Fitting a minibinder to a loop and helix of an Acinetobacter protein

An arginine sits in a loop of the target, between a tyrosine and a threonine, just ahead of a helix. That loop and helix form the site for a helical, 92-residue minibinder. The target is a DUF1311 domain-containing protein from Acinetobacter, and the sequence used may be just one domain of it.

Target: MKKIVLLGICLASSLTFAAGQDTDACNELADLAAAVMQQRQDGVPLETQERIALEFEDESKALYEEIVQASYEQPIYRTDLVKQQSVEKIRKQYFELCMAAEKVH

Starting binder: SEEEEEELKELLIEFVDLVMFYLKNDDEEVKEFLEKEMFKTIKNIAKLFPSKEDLESLFLNVMEEEYPGSGNKKLKEAILEYFEKVFKEVEQ

Computed backbone of the complex, before any changes:
Amino acid sequence: MKKIVLLGICLASSLTFAAGQDTDACNELADLAAAVMQQRQDGVPLETQERIALEFEDESKALYEEIVQASYEQPIYRTDLVKQQSVEKIRKQYFELCMAAEKVH
Amino acid sequence: SEEEEEELKELLIEFVDLVMFYLKNDDEEVKEFLEKEMFKTIKNIAKLFPSKEDLESLFLNVMEEEYPGSGNKKLKEAILEYFEKVFKEVEQ
Repeated sequence: MKKIVLLGICLASSLTFAAGQDTDACNELADLAAAVMQQRQDGVPLETQERIALEFEDESKALYEEIVQASYEQPIYRTDLVKQQSVEKIRKQYFELCMAAEKVH
Repeated sequence: SEEEEEELKELLIEFVDLVMFYLKNDDEEVKEFLEKEMFKTIKNIAKLFPSKEDLESLFLNVMEEEYPGSGNKKLKEAILEYFEKVFKEVEQ
């Protein structure tokens, strides 16, 4: 198993305990979203992400699948600059969503 | 020349990428950064001094080859309108 896939599995375990808890947990979620978008921009096919999603359970699986959907709605950009911007944008998006969820009841 | 046409094609791809991401983004700081990059790319295109017809023809080929799909119709139209405005202002 490649280190990227293994890292994703480890982060998923953290997400089941930490979703919406604090800044460190939200940074871990944001890092996961960035990794999925980077794989999209690198041309990793959707079916690979679907196989990885099977390693998650329950709410973690649903969250991973949402990240995959959001990432794969974006085109594969042609330039490195725009690829990097798309990765940074989804990272920020999920960090902010996570921090907002932490503040709701 | 072929070298200038290839360079213009590469710049057009960069410009289309920038515009596409710009339109999908509502973060003010990111949009300001993208506007600077779009302006820089347009300046580089202007250095190649393309005719309007040559620019539009190459742009349409780039869109068909590199950005296939019906979902890019509004993007294509917006960029063509931008080219029209730019060339009208230069021709004053």

Every structure and binding outcome here comes from computation, and none from measurement.

At the start, the binder's first helix lies against the target's Tyr77, Arg78, Thr79 and Val82. Its second helix meets Leu81 and Gln85, and Glu66 of its third forms a salt bridge with Arg78. Each trial mutates the current lead, the best binder so far, and is compared with it.

Problem: What does Leu18→Tyr do in the binder's first helix?

Solution: Predicted binding is reduced. Leucine rests against the target's Val82, and the variant has no reliable placement. A compact aliphatic group probably suits valine better than a long polar ring. The mutation is dropped.

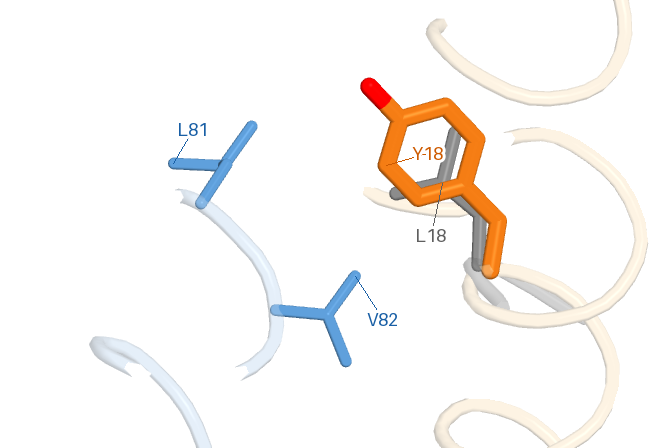
Leu18→Tyr near Leu81 and Val82, with the old side chain gray, the new one orange and target residues blue. The close-ups each come from a single predicted structure, whose polar contacts are dashed; the description keeps to bonds found in a majority of the models.

Problem: How does Glu37→Gln, in the second helix, fare?

Solution: It leaves predicted binding essentially unchanged. Both side chains touch the target's Leu81, a contact that seems not to need a charge. The lead keeps glutamate.

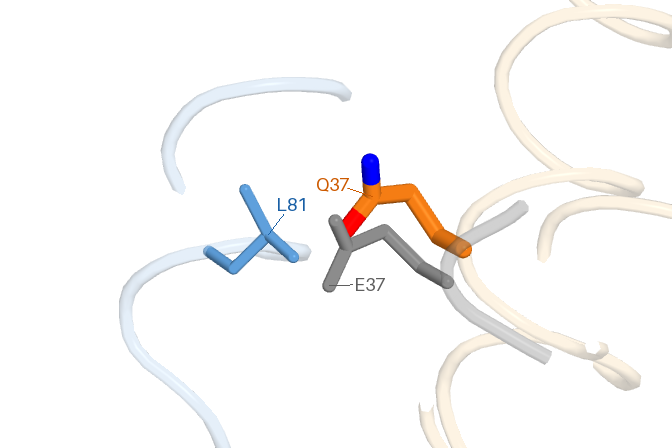
Glu37→Gln beside the target's Leu81.

Problem: What follows from Phe33→Leu in the same helix?

Solution: Predicted binding is reduced, so phenylalanine stays. Its ring covers the target's Leu81 and Gln85, while the leucine variant cannot be placed with confidence. Leucine may be too small to span both.

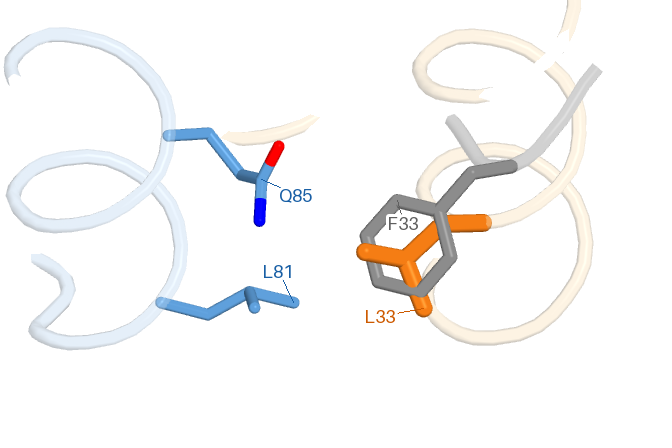
Phe33→Leu with the target's Leu81 and Gln85.

Problem: What is the effect of Phe21→Tyr in the first helix?

Solution: The mutation reduces predicted binding and is set aside. Phenylalanine lies among the target's Tyr77, Val82, Gln85, Ser86 and Lys89. Adding a hydroxyl leaves the pose uncertain in this design, and the contacts do not show why.

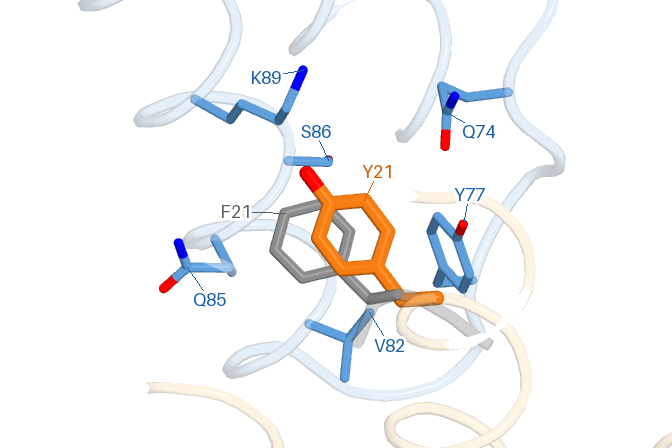
Phe21→Tyr among the target's Tyr77, Val82, Gln85, Ser86 and Lys89.

Problem: How does the first helix respond to Asp17→Phe?

Solution: With reduced predicted binding. Aspartate touches the target's Tyr77 and Val82 and hydrogen bonds to the backbone of Arg78 and Thr79, as well as to the Thr79 side chain. Phenylalanine cannot make those bonds, which likely explains why no dependable pose emerges. Aspartate remains.

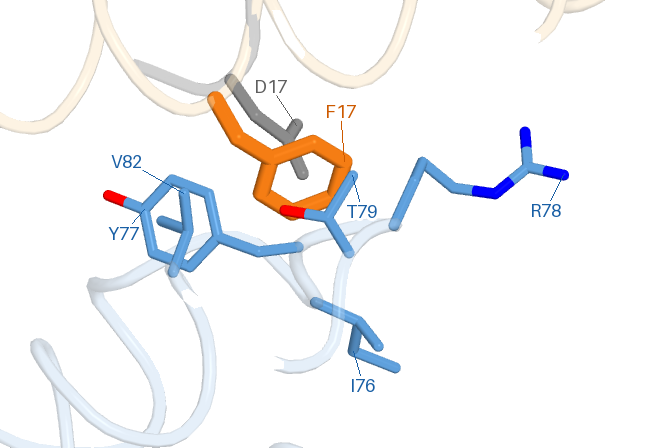
Asp17→Phe laid onto the earlier pose, near the target's Tyr77, Arg78, Thr79 and Val82.

Problem: What about Phe21→Asp?

Solution: Predicted binding is reduced and the lead stands. The ring's broad contact with the target's loop and helix gives way to an uncertain placement. A short, charged side chain presumably covers Tyr77 and Val82 poorly.

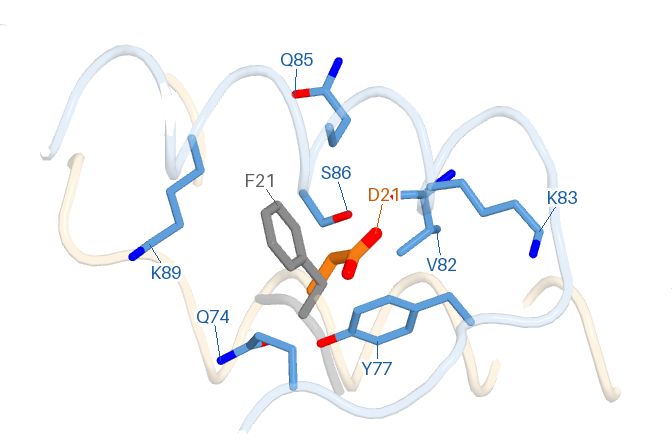
Phe21→Asp laid onto the earlier pose, near the target's Tyr77, Val82, Gln85 and Lys89.

Problem: What happens with Tyr67→Ala, in the loop after the third helix?

Solution: This reduces predicted binding, and tyrosine is retained. It lies against the target's Arg78, and the variant finds no convincing pose. Aromatic rings pair well with arginine's flat, charged tip, something a methyl group probably cannot replace.

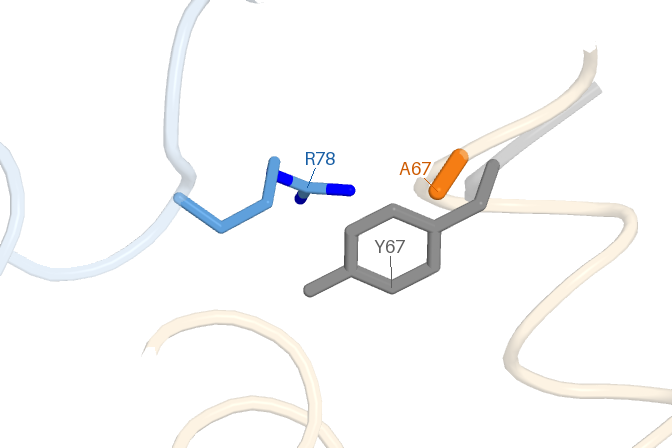
Tyr67→Ala laid onto the earlier pose, beside the target's Arg78.

Problem: What comes of combining Glu14→Leu and Val16→Ile in the first helix with Asp27→Glu in the second?

Solution: Predicted binding is greatly improved, and all three enter the lead. Glu14 only grazed the target's Thr79, whereas leucine settles against both Thr79 and Leu81. Position 16 has no lasting target contact either way. Glu27 keeps the salt bridge to the target's Lys92 but nears the like-charged Glu96, and the binder's Asn25 gains a hydrogen bond to Lys89. The added nonpolar contact is a plausible cause, though this trial cannot divide the credit.

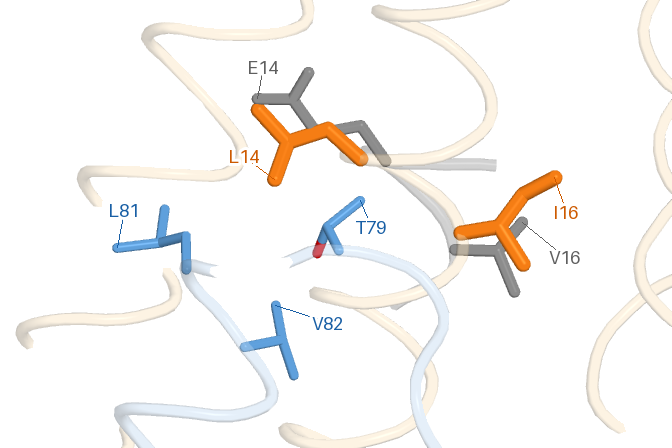
Glu14→Leu and Val16→Ile, with the target's Thr79, Leu81 and Val82.

Problem: What do Asp17→Leu, Met20→Phe and Asn25→Tyr do together?

Solution: Predicted binding is sharply reduced, and none is kept. Asp17 bonded to the target's loop, Met20 touched Pro75 and Tyr77, and Asn25, just past the first helix, bonded to Lys89. The variant has no trustworthy pose. Losing aspartate's bonds would fit the Asp17→Phe result, but any of the three could contribute.

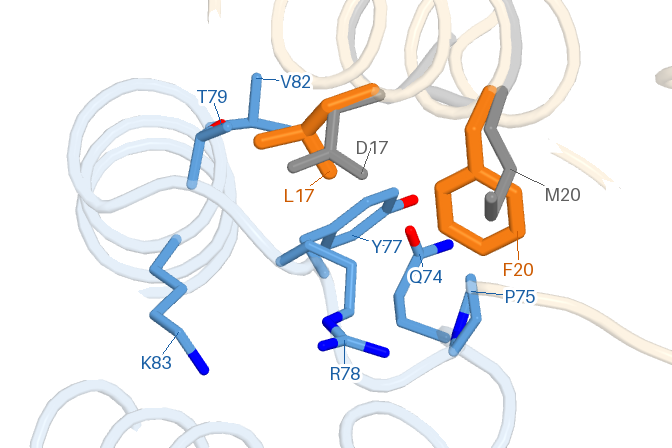
Asp17→Leu and Met20→Phe laid onto the earlier pose, near the target's Pro75, Tyr77, Arg78 and Thr79.

Problem: How does Phe21→Tyr fare in the current lead?

Solution: This time predicted binding is improved, and tyrosine is carried forward. The ring keeps the target's Tyr77, Val82, Gln85 and Ser86 but leaves Lys89. The binder's Lys24 shifts from Pro75 to bond with the Glu73 backbone, Asn25 trades its Lys89 bond for one to Gln74, and Glu27 is no longer near Glu96. The effect of the hydroxyl apparently depends on the three mutations adopted since it was first tried.

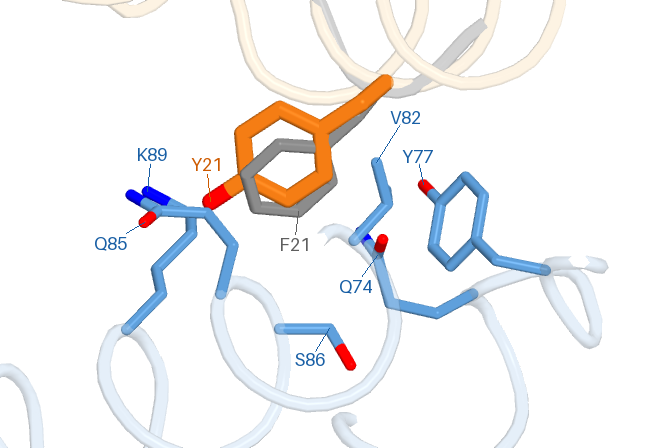
Phe21→Tyr with the target's Gln74, Tyr77, Val82, Gln85 and Ser86.

Problem: What does Asn25→His do in the loop after the first helix?

Solution: It greatly reduces predicted binding and is discarded. Asparagine hydrogen bonds to the target's Gln74 and Tyr77, while histidine keeps only the contact with Lys89. The binder's Lys24 also loses Glu73, and Glu27 its bond to Gln85. The ring probably cannot reproduce the small amide's bonding geometry.

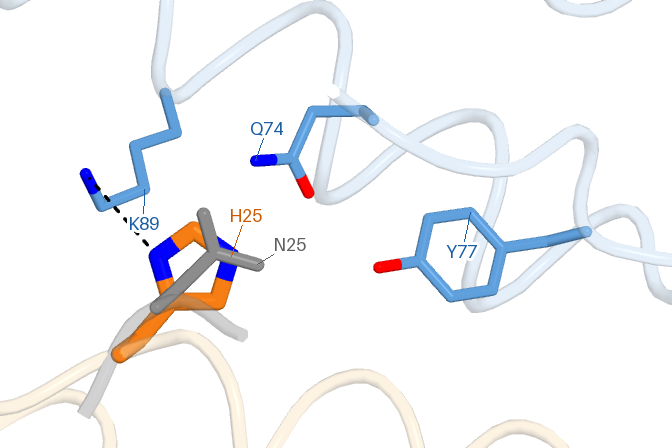
Asn25→His with the target's Gln74, Tyr77 and Lys89.

Problem: What is the result of Lys24→Val, at the end of the first helix?

Solution: Predicted binding is much reduced, so the lead is kept. Lysine bonded to the target's Glu73 backbone, but valine merely brushes Gln74, Tyr77 and Lys89. Some new contacts form nearby, while the binder's Asn25 loses its Gln74 bond and Glu27 its links to Gln85 and Lys89. Valine branches close to the backbone, which may be awkward here.

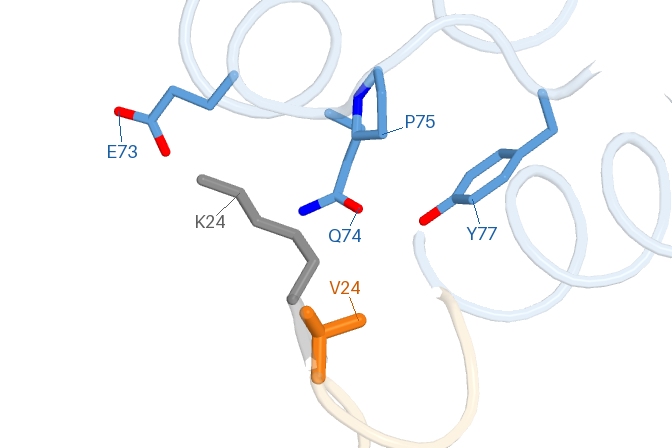
Lys24→Val near the target's Glu73, Gln74, Pro75 and Tyr77.

Problem: And Lys24→Ala?

Solution: Predicted binding is improved, and alanine joins the lead. It gives up the target's Glu73 but touches Pro75 and bonds to Gln74 through its own backbone. The binder's Tyr21 gains a hydrogen bond to Gln85, Asn25 gains one to Lys89, and Glu29 replaces Glu27 in the Lys89 salt bridge. Since valine also loses Glu73, the difference may be that a small, unbranched, helix-friendly residue lets the backbone approach the target's loop.

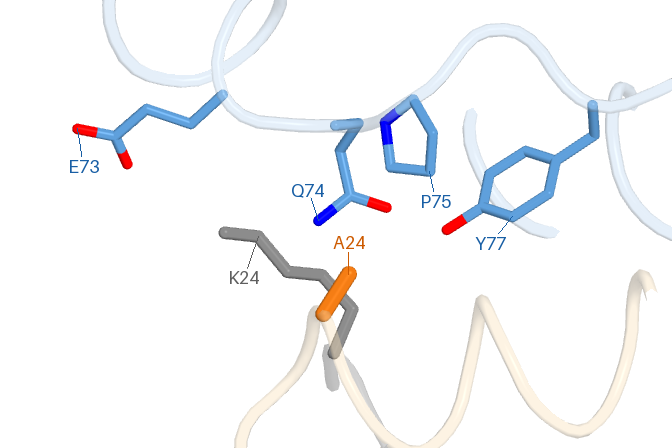
Lys24→Ala near the target's Glu73, Gln74, Pro75 and Tyr77.

Problem: What happens when Ile13→Trp and Leu18→Tyr in the first helix accompany Glu29→Ser in the second?

Solution: The trio strongly reduces predicted binding and is dropped. Positions 13 and 18 still touch the target's Arg78 and Val82, respectively. Serine loses the Lys89 salt bridge, although Glu27 takes it up. The binder's Met20 leaves Pro75 and Tyr21 leaves Gln85. The larger rings may displace the helix, but no single mutation can be blamed.

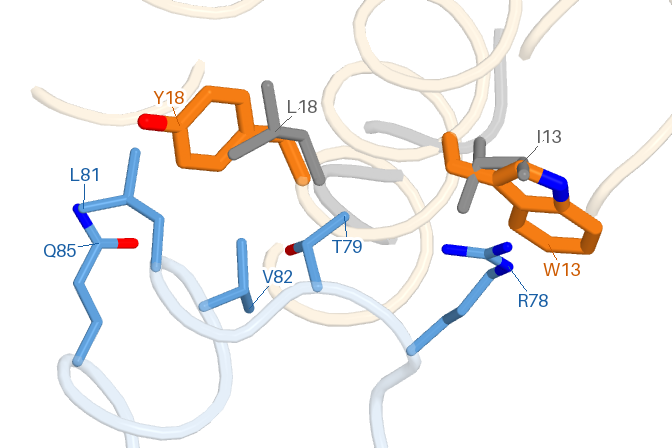
Leu18→Tyr and Ile13→Trp with the target's Arg78, Leu81, Val82 and Gln85.

Problem: What does Val30→Ile bring to the second helix?

Solution: Predicted binding is about the same. Either residue touches the target's Lys89, so the extra carbon seems to add little. Valine stays.

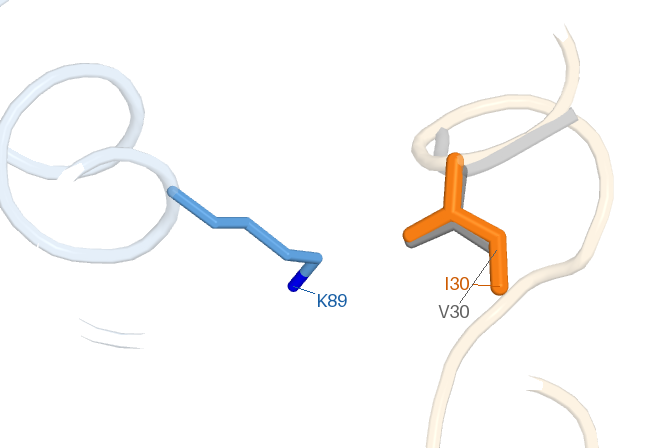
Val30→Ile beside the target's Lys89.

Problem: How does Leu14→Ala fare?

Solution: Predicted binding is severely reduced, and the lead keeps leucine. It covers the target's Thr79 and Leu81, whereas the variant cannot be reliably positioned. Alanine is probably too short to reach across them.

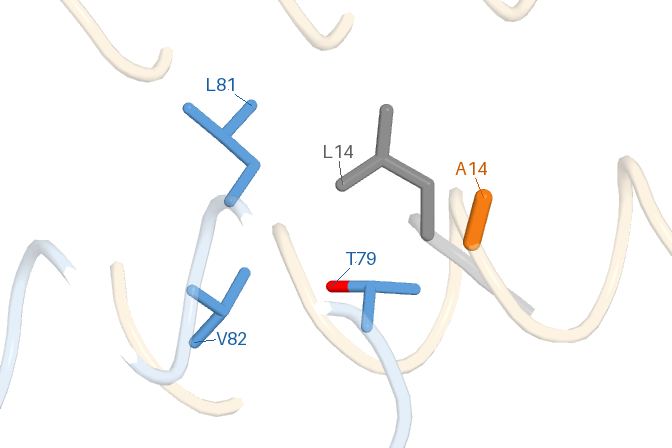
Leu14→Ala near the target's Thr79, Leu81 and Val82.

Problem: What about the longer, polar Leu14→Gln?

Solution: Again predicted binding is greatly reduced, and the mutation is dropped. Glutamine touches the target's Thr79 but not Leu81, and the binder's Ala24 loses Gln74 and Pro75. Length alone appears insufficient.

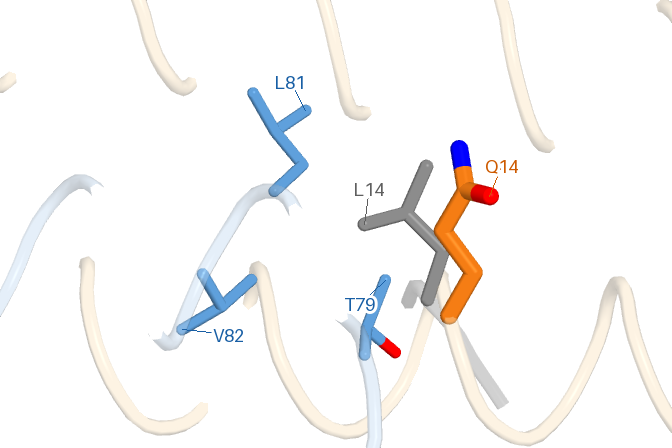
Leu14→Gln near the target's Thr79, Leu81 and Val82.

Problem: What does Leu14→Asn do?

Solution: It too greatly reduces predicted binding, so leucine remains. The contacts with the target's Thr79 and Leu81 give way to an uncertain pose. Asparagine resembles leucine in shape but is polar. Together with alanine, glutamine and the original glutamate, it suggests this spot needs nonpolar bulk.

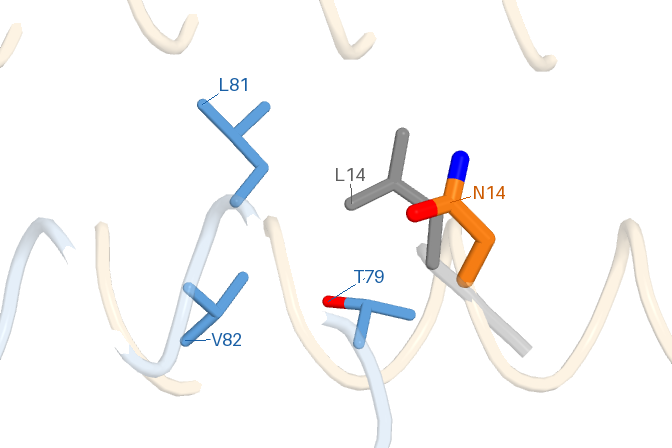
Leu14→Asn near the target's Thr79, Leu81 and Val82.

The best design overall carries Glu14→Leu, Val16→Ile, Phe21→Tyr, Lys24→Ala and Asp27→Glu. Its predicted binding is greatly improved over the start, and its modelled interface is confident.

Final binder: SEEEEEELKELLILFIDLVMYYLANDEEEVKEFLEKEMFKTIKNIAKLFPSKEDLESLFLNVMEEEYPGSGNKKLKEAILEYFEKVFKEVEQ

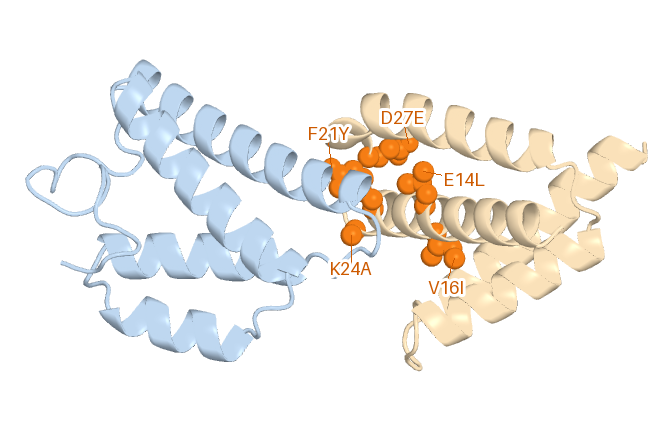
The final complex, with the target pale blue, the binder pale orange and side chains that differ from the start as orange spheres.

For this target, the predictions favor a first helix that mixes precise hydrogen bonding with nonpolar contact. Binder position 17 suits aspartate, bonding to the target's Arg78 and Thr79. Position 14 suits leucine across Thr79 and Leu81, and position 18 leucine against Val82. Position 21 calls for an aromatic ring by Tyr77 and Val82, with tyrosine preferred only in the later background. Alanine at 24 and asparagine at 25 fit beside Gln74. Beyond these, the predictions favor phenylalanine at 33 over Leu81 and Gln85, and tyrosine at 67 against Arg78, while 30 and 37 tolerate the conservative swaps tried.

They disfavor tiny or polar residues at 14, hydrophobic replacements at 17, tyrosine at 18, aspartate at 21, valine at 24, histidine at 25 and shrinking the rings at 33 or 67.